The starting design was a helical minibinder of 70 residues, modelled against the DNA-directed RNA polymerase subunit alpha from Planctomycetota. All structures and binding outcomes described here came from a structure prediction model, and none was measured experimentally.

Target sequence, possibly a single domain of the protein: MATRVPLDRVQAESDDMKRRLEMSTAEIGLAVRTTNCLEERGVFTVHDLLHCTREDLLSISNFGEKTLEEVFKALENVGFYRPGYKPVPAVEGGPPMVRRAK

Starting binder sequence: HSNKELERKLKKLFKETFEIKKSLLSKIQDLIDEAGENSGGLKELHKFVFIAMSRIIRIINKAIKEVRAQ

Predicted starting complex, target first:
């Protein structure tokens, strides 16, 4: 017999995910300086952060490995975990060939 | 033609608003430091201003993106 998830629970879980994705970088416990760096590059939400590569983030002025770890920890606190236990967001070969369109 | 001018004005507004955010937070932090043990309300103000100004800046950036898309 298949386990049934009530519709109200499914809707509540979807709404919770949407709420977390729409949270501002200012609301997830980042330092003011870190938040300012992200905002200057147009990164304002958890959704925006999750679409940034490690390379995108490290290209930001005054945004180094320590700041990147701060960001990862803040994302974990709102339920978004890095894949694996010591992720290697390696900078693969050559410069970025494609930037955000538009 | 007019979209380039509007975009330039919005980018200026973004930058000016960002500087206001930093200045306000710095001033409130100075008051927190002066108040010492009486700083509870000022700490709440600092948090509120930080979040509110970040939301304002996000909206300005959205307006810039909309003008660029035209």
């Amino acid at each position: 017999m298949a386990t049934r998830v009530p519709l109200d629970r499914v809707q509540a879980e979807s709404d919770d995910m949407k709420r977390r994705l729409e949270m501002s970088t200012a609301e997830i416990g980042l330092a003011v300086r870190t938040t300012n760096c992200l905002e200057e590059r147009g990164v304002f939400t958890v959704h925006d952060l999750l679409h940034c590569t490690r390379e995108d983030l490290l290209s930001i002025s005054n945004f180094g490995e320590k700041t990147l770890e701060e960001v990862f920890k803040a994302l974990e606190n709102v339920g978004f975990y890095r894949p694996g236990y010591k992720p290697v967001p390696a900078v693969e070969g050559g410069p970025p060939m494609v930037r955000r369109a538009k | 033609h007019s979209n380039k001018e509007l975009e330039r004005k919005l980018k200026k507004l973004f930058k000016e608003t960002f500087e206001i955010k930093k200045s306000l937070l710095s001033k409130i932090q100075d008051l927190i430091d002066e108040a010492g043990e009486n700083s509870g309300g000022l700490k709440e103000l600092h948090k509120f201003v930080f979040i509110a100004m970040s939301r304002i800046i996000r909206i300005i950036n959205k307006a810039i993106k909309e003008v660029r898309a035209q």

The binder met the target with two helices. On helix 1, F18 lay against target N36 and E39, while K21 formed a hydrogen bond to N36 and a salt bridge with E39. On helix 2, F50 covered target A26, V32 and T35, and S54 hydrogen-bonded to target E39. Binder F14, I57, R58 and N61 gathered around F44, in a loop of the target. Each variant was compared with the parent sequence, the best design at that point.

## Variant 1: positions 22 and 51

Changing K to Y at position 22 and I to N at position 51 was predicted to be deleterious. In the parent sequence, K22 on helix 1 had grazed target N36, and I51 on helix 2 had grazed target A26 and E27. The variant could not be placed confidently, and this comparison did not separate the edits.

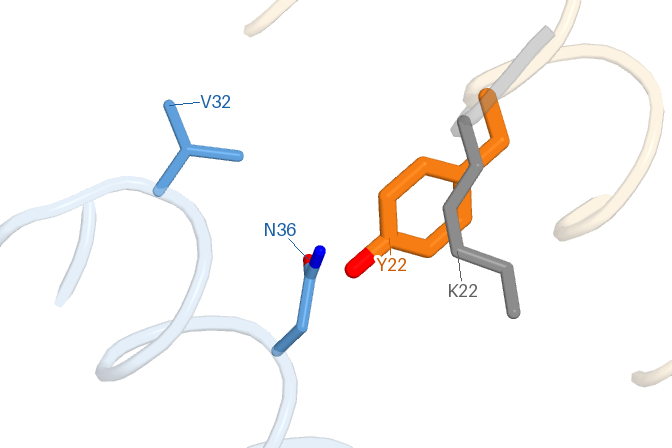
K to Y at position 22, overlaid on the parent pose, with the old side chain in gray, the new one in orange and target V32 and N36 in blue. In every panel, a dashed line is a polar contact in that particular model; the discussion ignores those that don't recur across predictions.

## Variant 2: position 18

F to V at position 18 gave a predicted loss. The phenyl ring had rested against target N36 and E39, and no reliable binding arrangement emerged without it. Valine may be too short to reach that helical surface, and its beta branching also suits a helix less well.

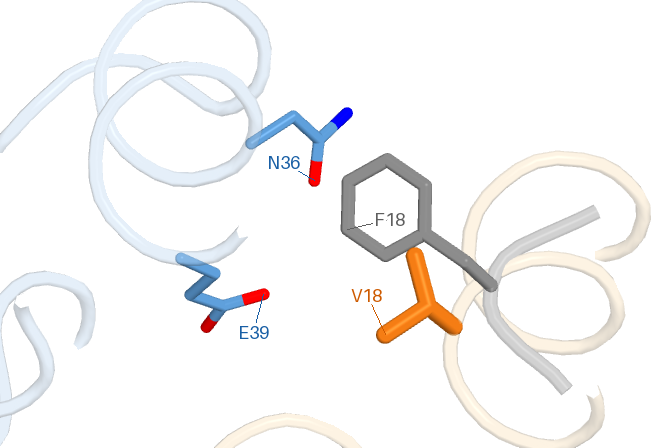
F to V at position 18, beside target N36 and E39.

## Variant 3: positions 25 and 61

With L to W at position 25 and N to I at position 61, the design was predicted to bind worse. L25 on helix 1 had lightly touched target V32, and N61 had lain against target F44. One edit added bulk and the other removed a polar amide, but the uncertain pose left their roles unresolved.

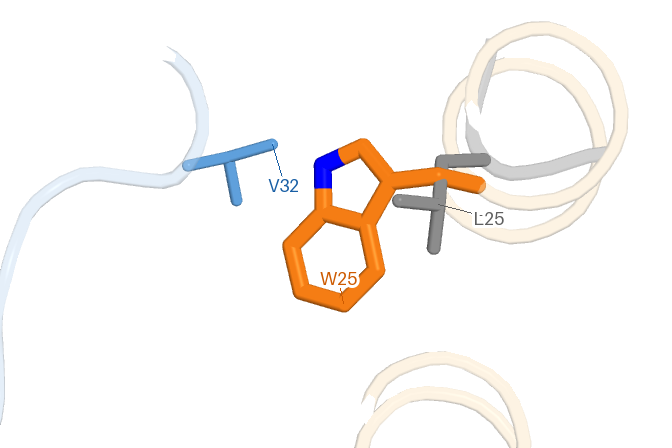
L to W at position 25, near target V32.

## Variant 4: position 21

A predicted loss followed the edit of K to H at position 21. Lysine had supplied a hydrogen bond to target N36 and a salt bridge with target E39. Histidine is shorter and mostly uncharged at neutral pH, so it probably could not replace them, although there was no dependable pose to confirm this.

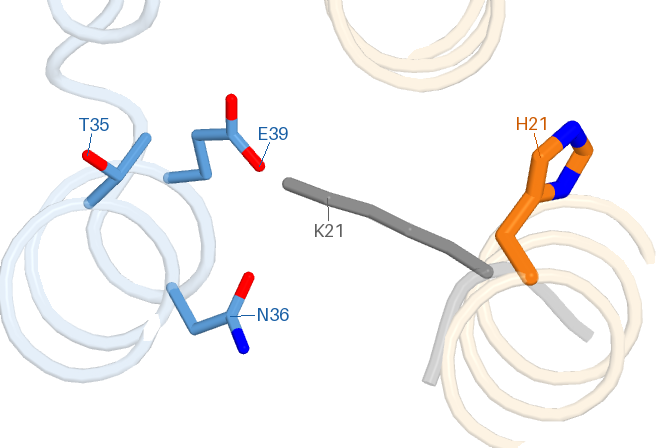
K to H at position 21, overlaid on the parent pose, with target T35, N36 and E39.

## Variant 5: position 22

Made alone, K to Y at position 22 was predicted to be deleterious, so this edit from variant 1 was unfavorable even with I51 intact. The variant's placement was uncertain, and the marginal contact of K22 with target N36 did not explain the result. Losing a positive charge near an acidic target helix may have contributed.

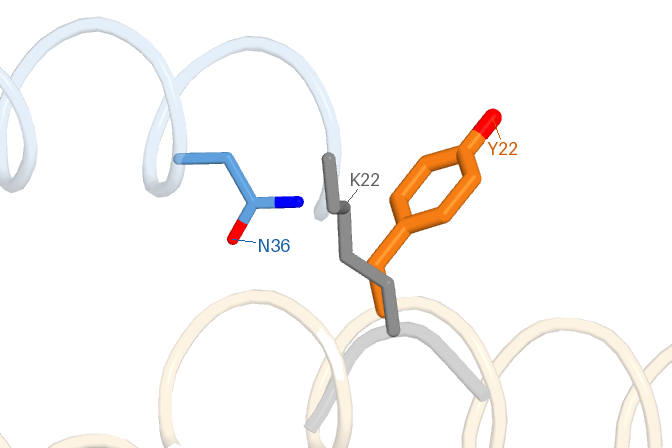
K to Y at position 22, next to target N36.

## Variant 6: position 61

The variant carrying N to V at position 61 was predicted to bind worse. Asparagine had sat against target F44, whereas the valine variant had no well-defined placement. A more hydrophobic side chain was evidently not enough beside this aromatic ring, perhaps because its branched shape fitted poorly.

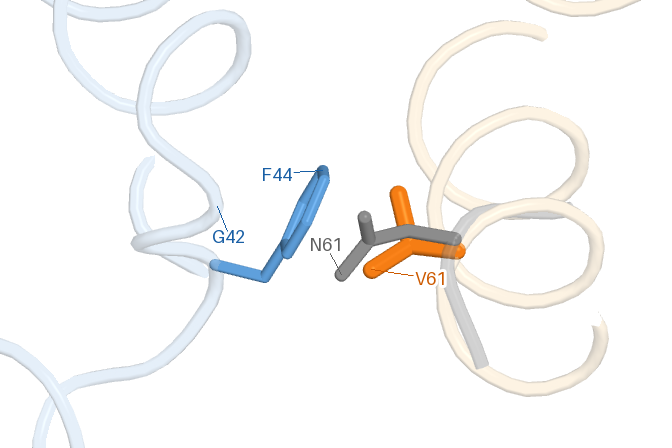
N to V at position 61, overlaid on the parent pose, with target G42 and F44.

## Variant 7: positions 14 and 51

Combining F to W at position 14 with I to T at position 51 produced a predicted loss. F14 had contacted target F44, and I51 had brushed target A26 and E27. The larger indole may have crowded F44, or threonine may have offered too little nonpolar surface, but no trustworthy pose was available to distinguish these possibilities.

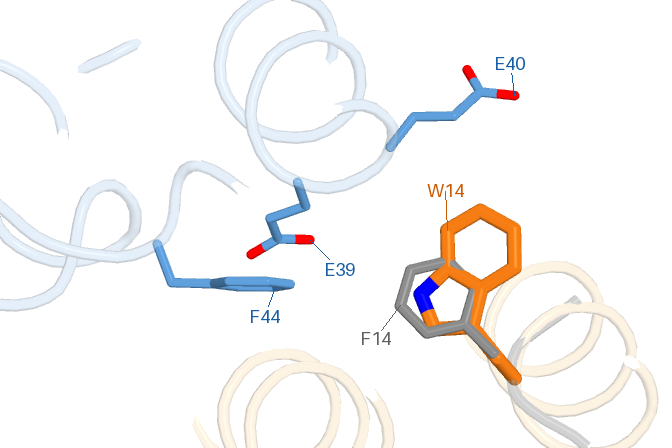
F to W at position 14, overlaid on the parent pose, with target E39, E40 and F44.

## Variant 8: position 50

F to N at position 50 was predicted to be neutral. The ring had covered target A26, V32 and T35, while the smaller, polar asparagine only skimmed A26 and V32. The contacts did not explain why this reduced packing carried no clear cost. The starting design remained the parent sequence.

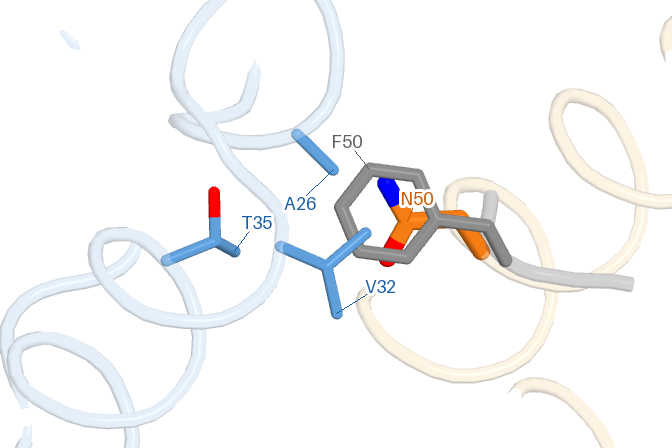
F to N at position 50, facing target A26, V32 and T35.

## Variant 9: positions 47 and 55

K to R at position 47, together with R to D at position 55, brought a large predicted gain. Neither original helix 2 residue had made steady contact with the target. R47 now just reached target A26 and E27, and D55 just reached target S24.

Such light contacts did not account for the size of the gain. Arginine can donate hydrogen bonds near the acidic E27, and aspartate can accept one from serine, but neither edit could be credited alone. Both were carried forward in the new parent sequence.

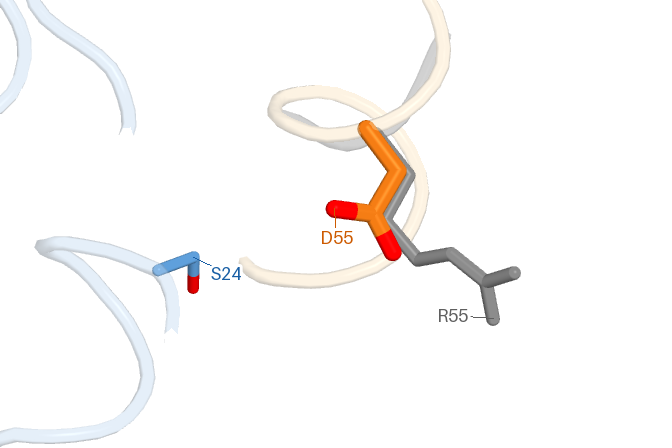
R to D at position 55, near target S24.

## Variant 10: positions 47 and 58

Predicted binding was essentially unchanged by R to E at position 47 with R to H at position 58. E47 lost the light contact with target A26 and E27, possibly through repulsion between the glutamates. H58 lay against target F44, as arginine had. The edits could have been individually neutral or could have offset each other, and the pair was not retained.

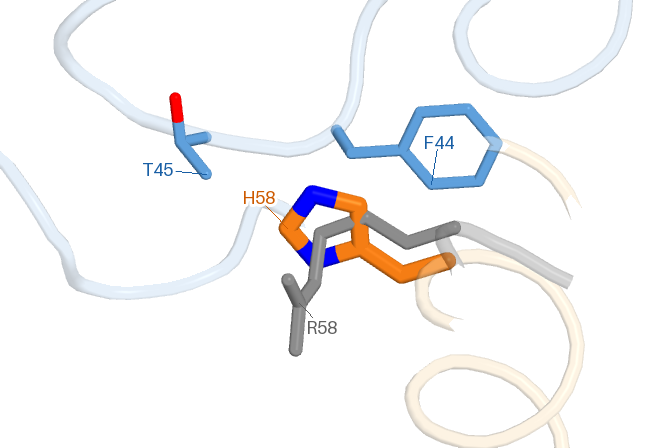
R to H at position 58, with target F44 and T45.

## Variant 11: position 58

On its own, R to H at position 58 was predicted to be beneficial. Both residues contacted target F44, but the compact imidazole ring may have fitted it better than a long, flexible, charged side chain. The result implied that E47 had cancelled this benefit in variant 10. H58 entered the parent sequence.

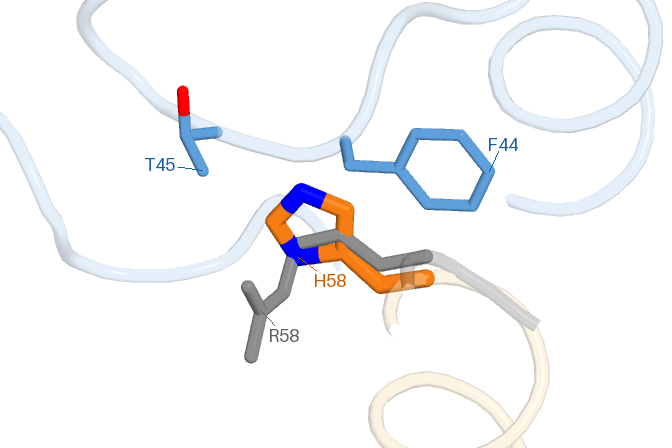
The single edit of R to H at position 58, beside target F44 and T45.

## Variant 12: position 58

Changing H to L at position 58 led to a predicted loss. Leucine kept the contact with target F44 and also reached target T45. Elsewhere, binder D55 gained a hydrogen bond to target S24 but came close to the like-charged target E27, and binder I51 lost its packing against E27. The repulsion and lost packing may have outweighed the new contacts, and H58 was kept.

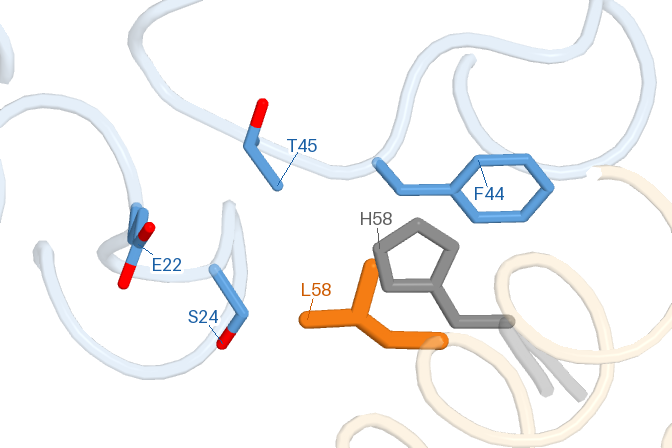
H to L at position 58, with target E22, S24, F44 and T45.

## Variant 13: positions 18 and 61

The design with F to R at position 18 and N to R at position 61 was predicted to bind far worse. In the parent sequence, F18 had spanned target N36, E39 and E40, and N61 had contacted target F44. The variant found no convincing pose. Any attraction between arginine and the glutamates apparently failed to compensate for the original packing, though the edits were not separated.

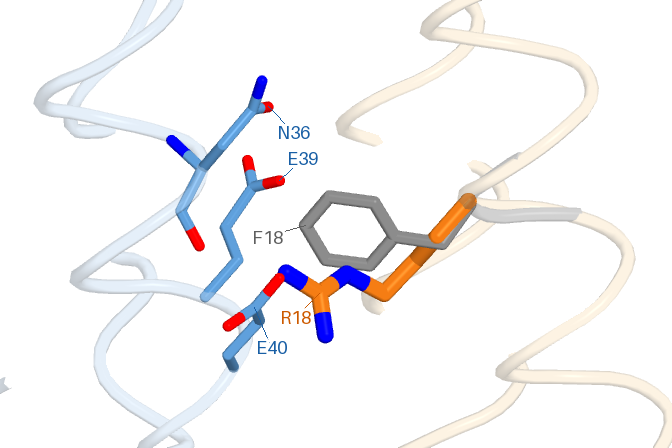
F to R at position 18, overlaid on the parent pose, with target N36, E39 and E40.

## Variant 14: position 50

F to N at position 50, repeated in the current parent sequence, was predicted to be deleterious. Here F50 had covered target A31 as well as A26, V32 and T35, and asparagine again only skimmed A26 and V32. The contrast with the neutral variant 8 suggested that covering this largely nonpolar patch mattered more once the rest of the interface had improved.

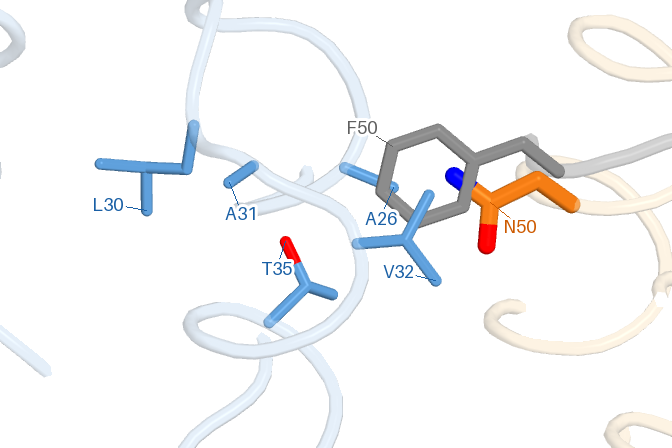
F to N at position 50, with target A26, L30, A31, V32 and T35.

## Variant 15: position 50

F to I at position 50 resulted in a predicted loss. Of the target patch under the ring, isoleucine retained only V32. Packing was also lost between binder L25 and target V32, and between binder I51 and target A26. Hydrophobicity alone thus appeared insufficient, and the beta-branched shape may have altered how the helices sat.

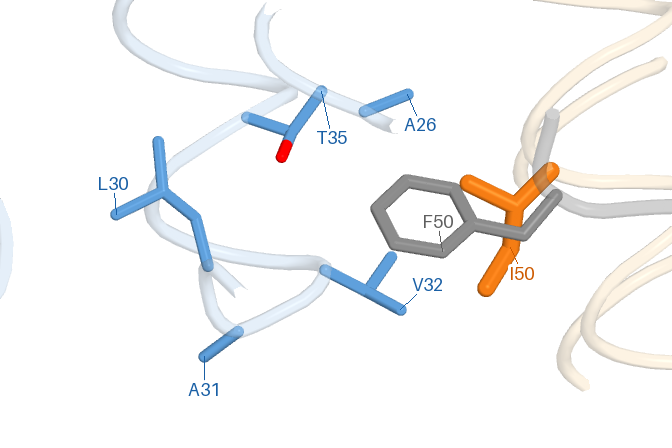
F to I at position 50, facing target A26, L30, A31, V32 and T35.

## Variant 16: positions 50 and 57

Pairing F to L at position 50 with I to L at position 57 was predicted to be beneficial. L50 rested on target A26 and V32, giving up A31 and T35, and L57 preserved the contact with target F44. Binder K21 gained a hydrogen bond to target T35.

Leucine favors helices and branches farther from the backbone than isoleucine, which may have improved the fit at either site. Neither edit was tested alone, and both joined the parent sequence.

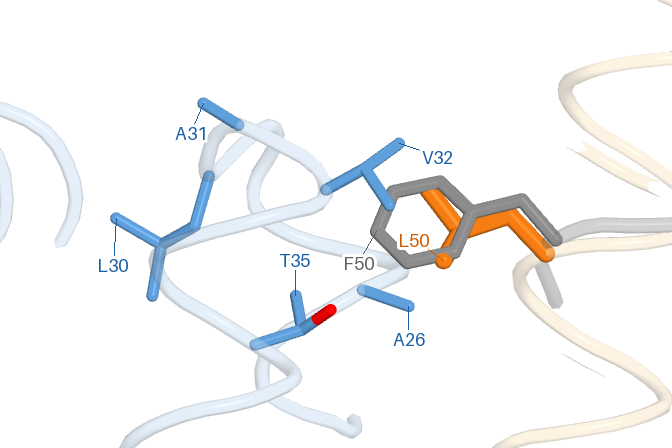
F to L at position 50, with target A26, L30, A31, V32 and T35.

## Variant 17: position 47

After R to D at position 47, the design was predicted to bind worse. R47 had by now formed a hydrogen bond to the backbone of target E27, whereas aspartate made no persistent contact. The hydrogen bond from binder K21 to target T35 also disappeared, as did the packing of binder L25 against target V32. A short acidic side chain probably could not anchor this end of the interface, so R47 was kept.

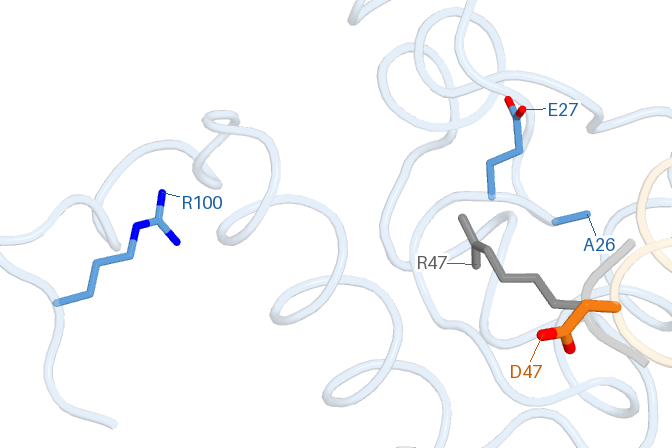
R to D at position 47, with target A26, E27 and R100.

## Variant 18: positions 21 and 47

A large predicted loss accompanied K to F at position 21 with R to Q at position 47. K21 had hydrogen-bonded to target T35 and N36 and paired with target E39, none of which a phenyl ring can do. Glutamine also lacks the reach and charge of the arginine that had engaged the target E27 backbone. The variant could not be positioned reliably, and each edit's share remained unknown.

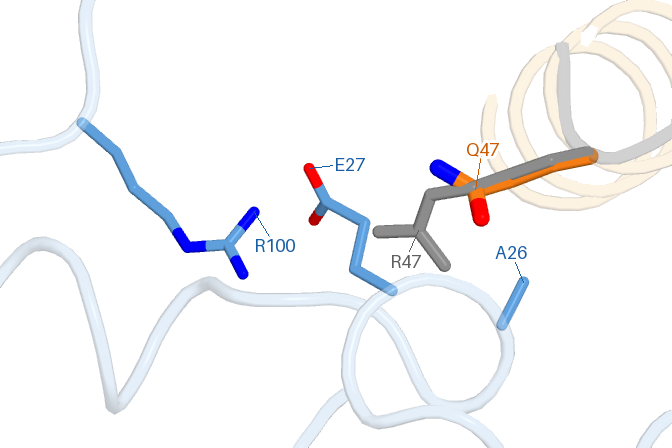
R to Q at position 47, overlaid on the parent pose, with target A26, E27 and R100.

## Overall design and target preferences

Variant 16 was the best design and was predicted to bind far better than the start. It carried K to R at position 47, F to L at position 50, R to D at position 55, I to L at position 57 and R to H at position 58, all on helix 2. Its interface was modelled with confidence.

Final binder sequence: HSNKELERKLKKLFKETFEIKKSLLSKIQDLIDEAGENSGGLKELHRFVLIAMSDILHIINKAIKEVRAQ

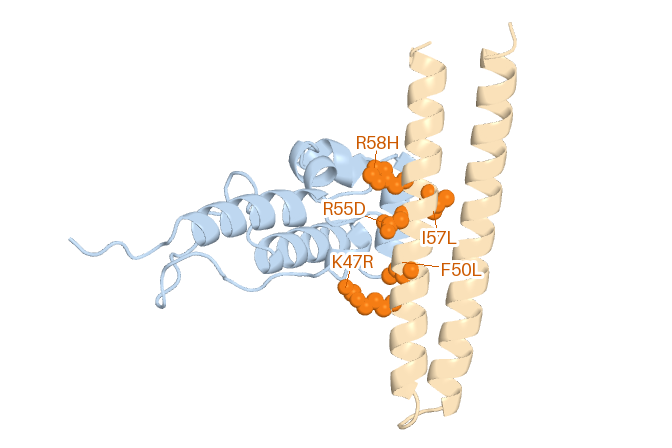
The final complex, with the target in pale blue, the binder in pale orange and side chains that differ from the start as orange spheres.

Along the target helix bearing T35, N36, E39 and E40, the predictions favored lysines alongside an aromatic ring. Binder K21 hydrogen-bonded to T35 and N36 and formed a salt bridge with E39, while binder K22 lay against N36 and paired with E40. Binder F18 covered N36, E39 and E40, and binder S54, which was never varied, hydrogen-bonded to E39.

Around target F44, the favored binder residues were F14, L57, H58 and N61, with histidine preferred to arginine or leucine at position 58. Near target A26, E27 and V32, the best design used the aliphatic side chains of L25, L50 and I51, with R47 reaching the E27 backbone. D55 was supported only in combination with R47, and L50 only with L57.

The predictions argued against acidic residues at binder position 47, histidine at 21, tyrosine at 22, valine at 18 or 61, and isoleucine or asparagine at 50 in the improved interface. Overall, they favored retaining the positive charges that faced the target's glutamates and covering its nonpolar patches with side chains of suitable shape, since added hydrophobicity alone was not enough.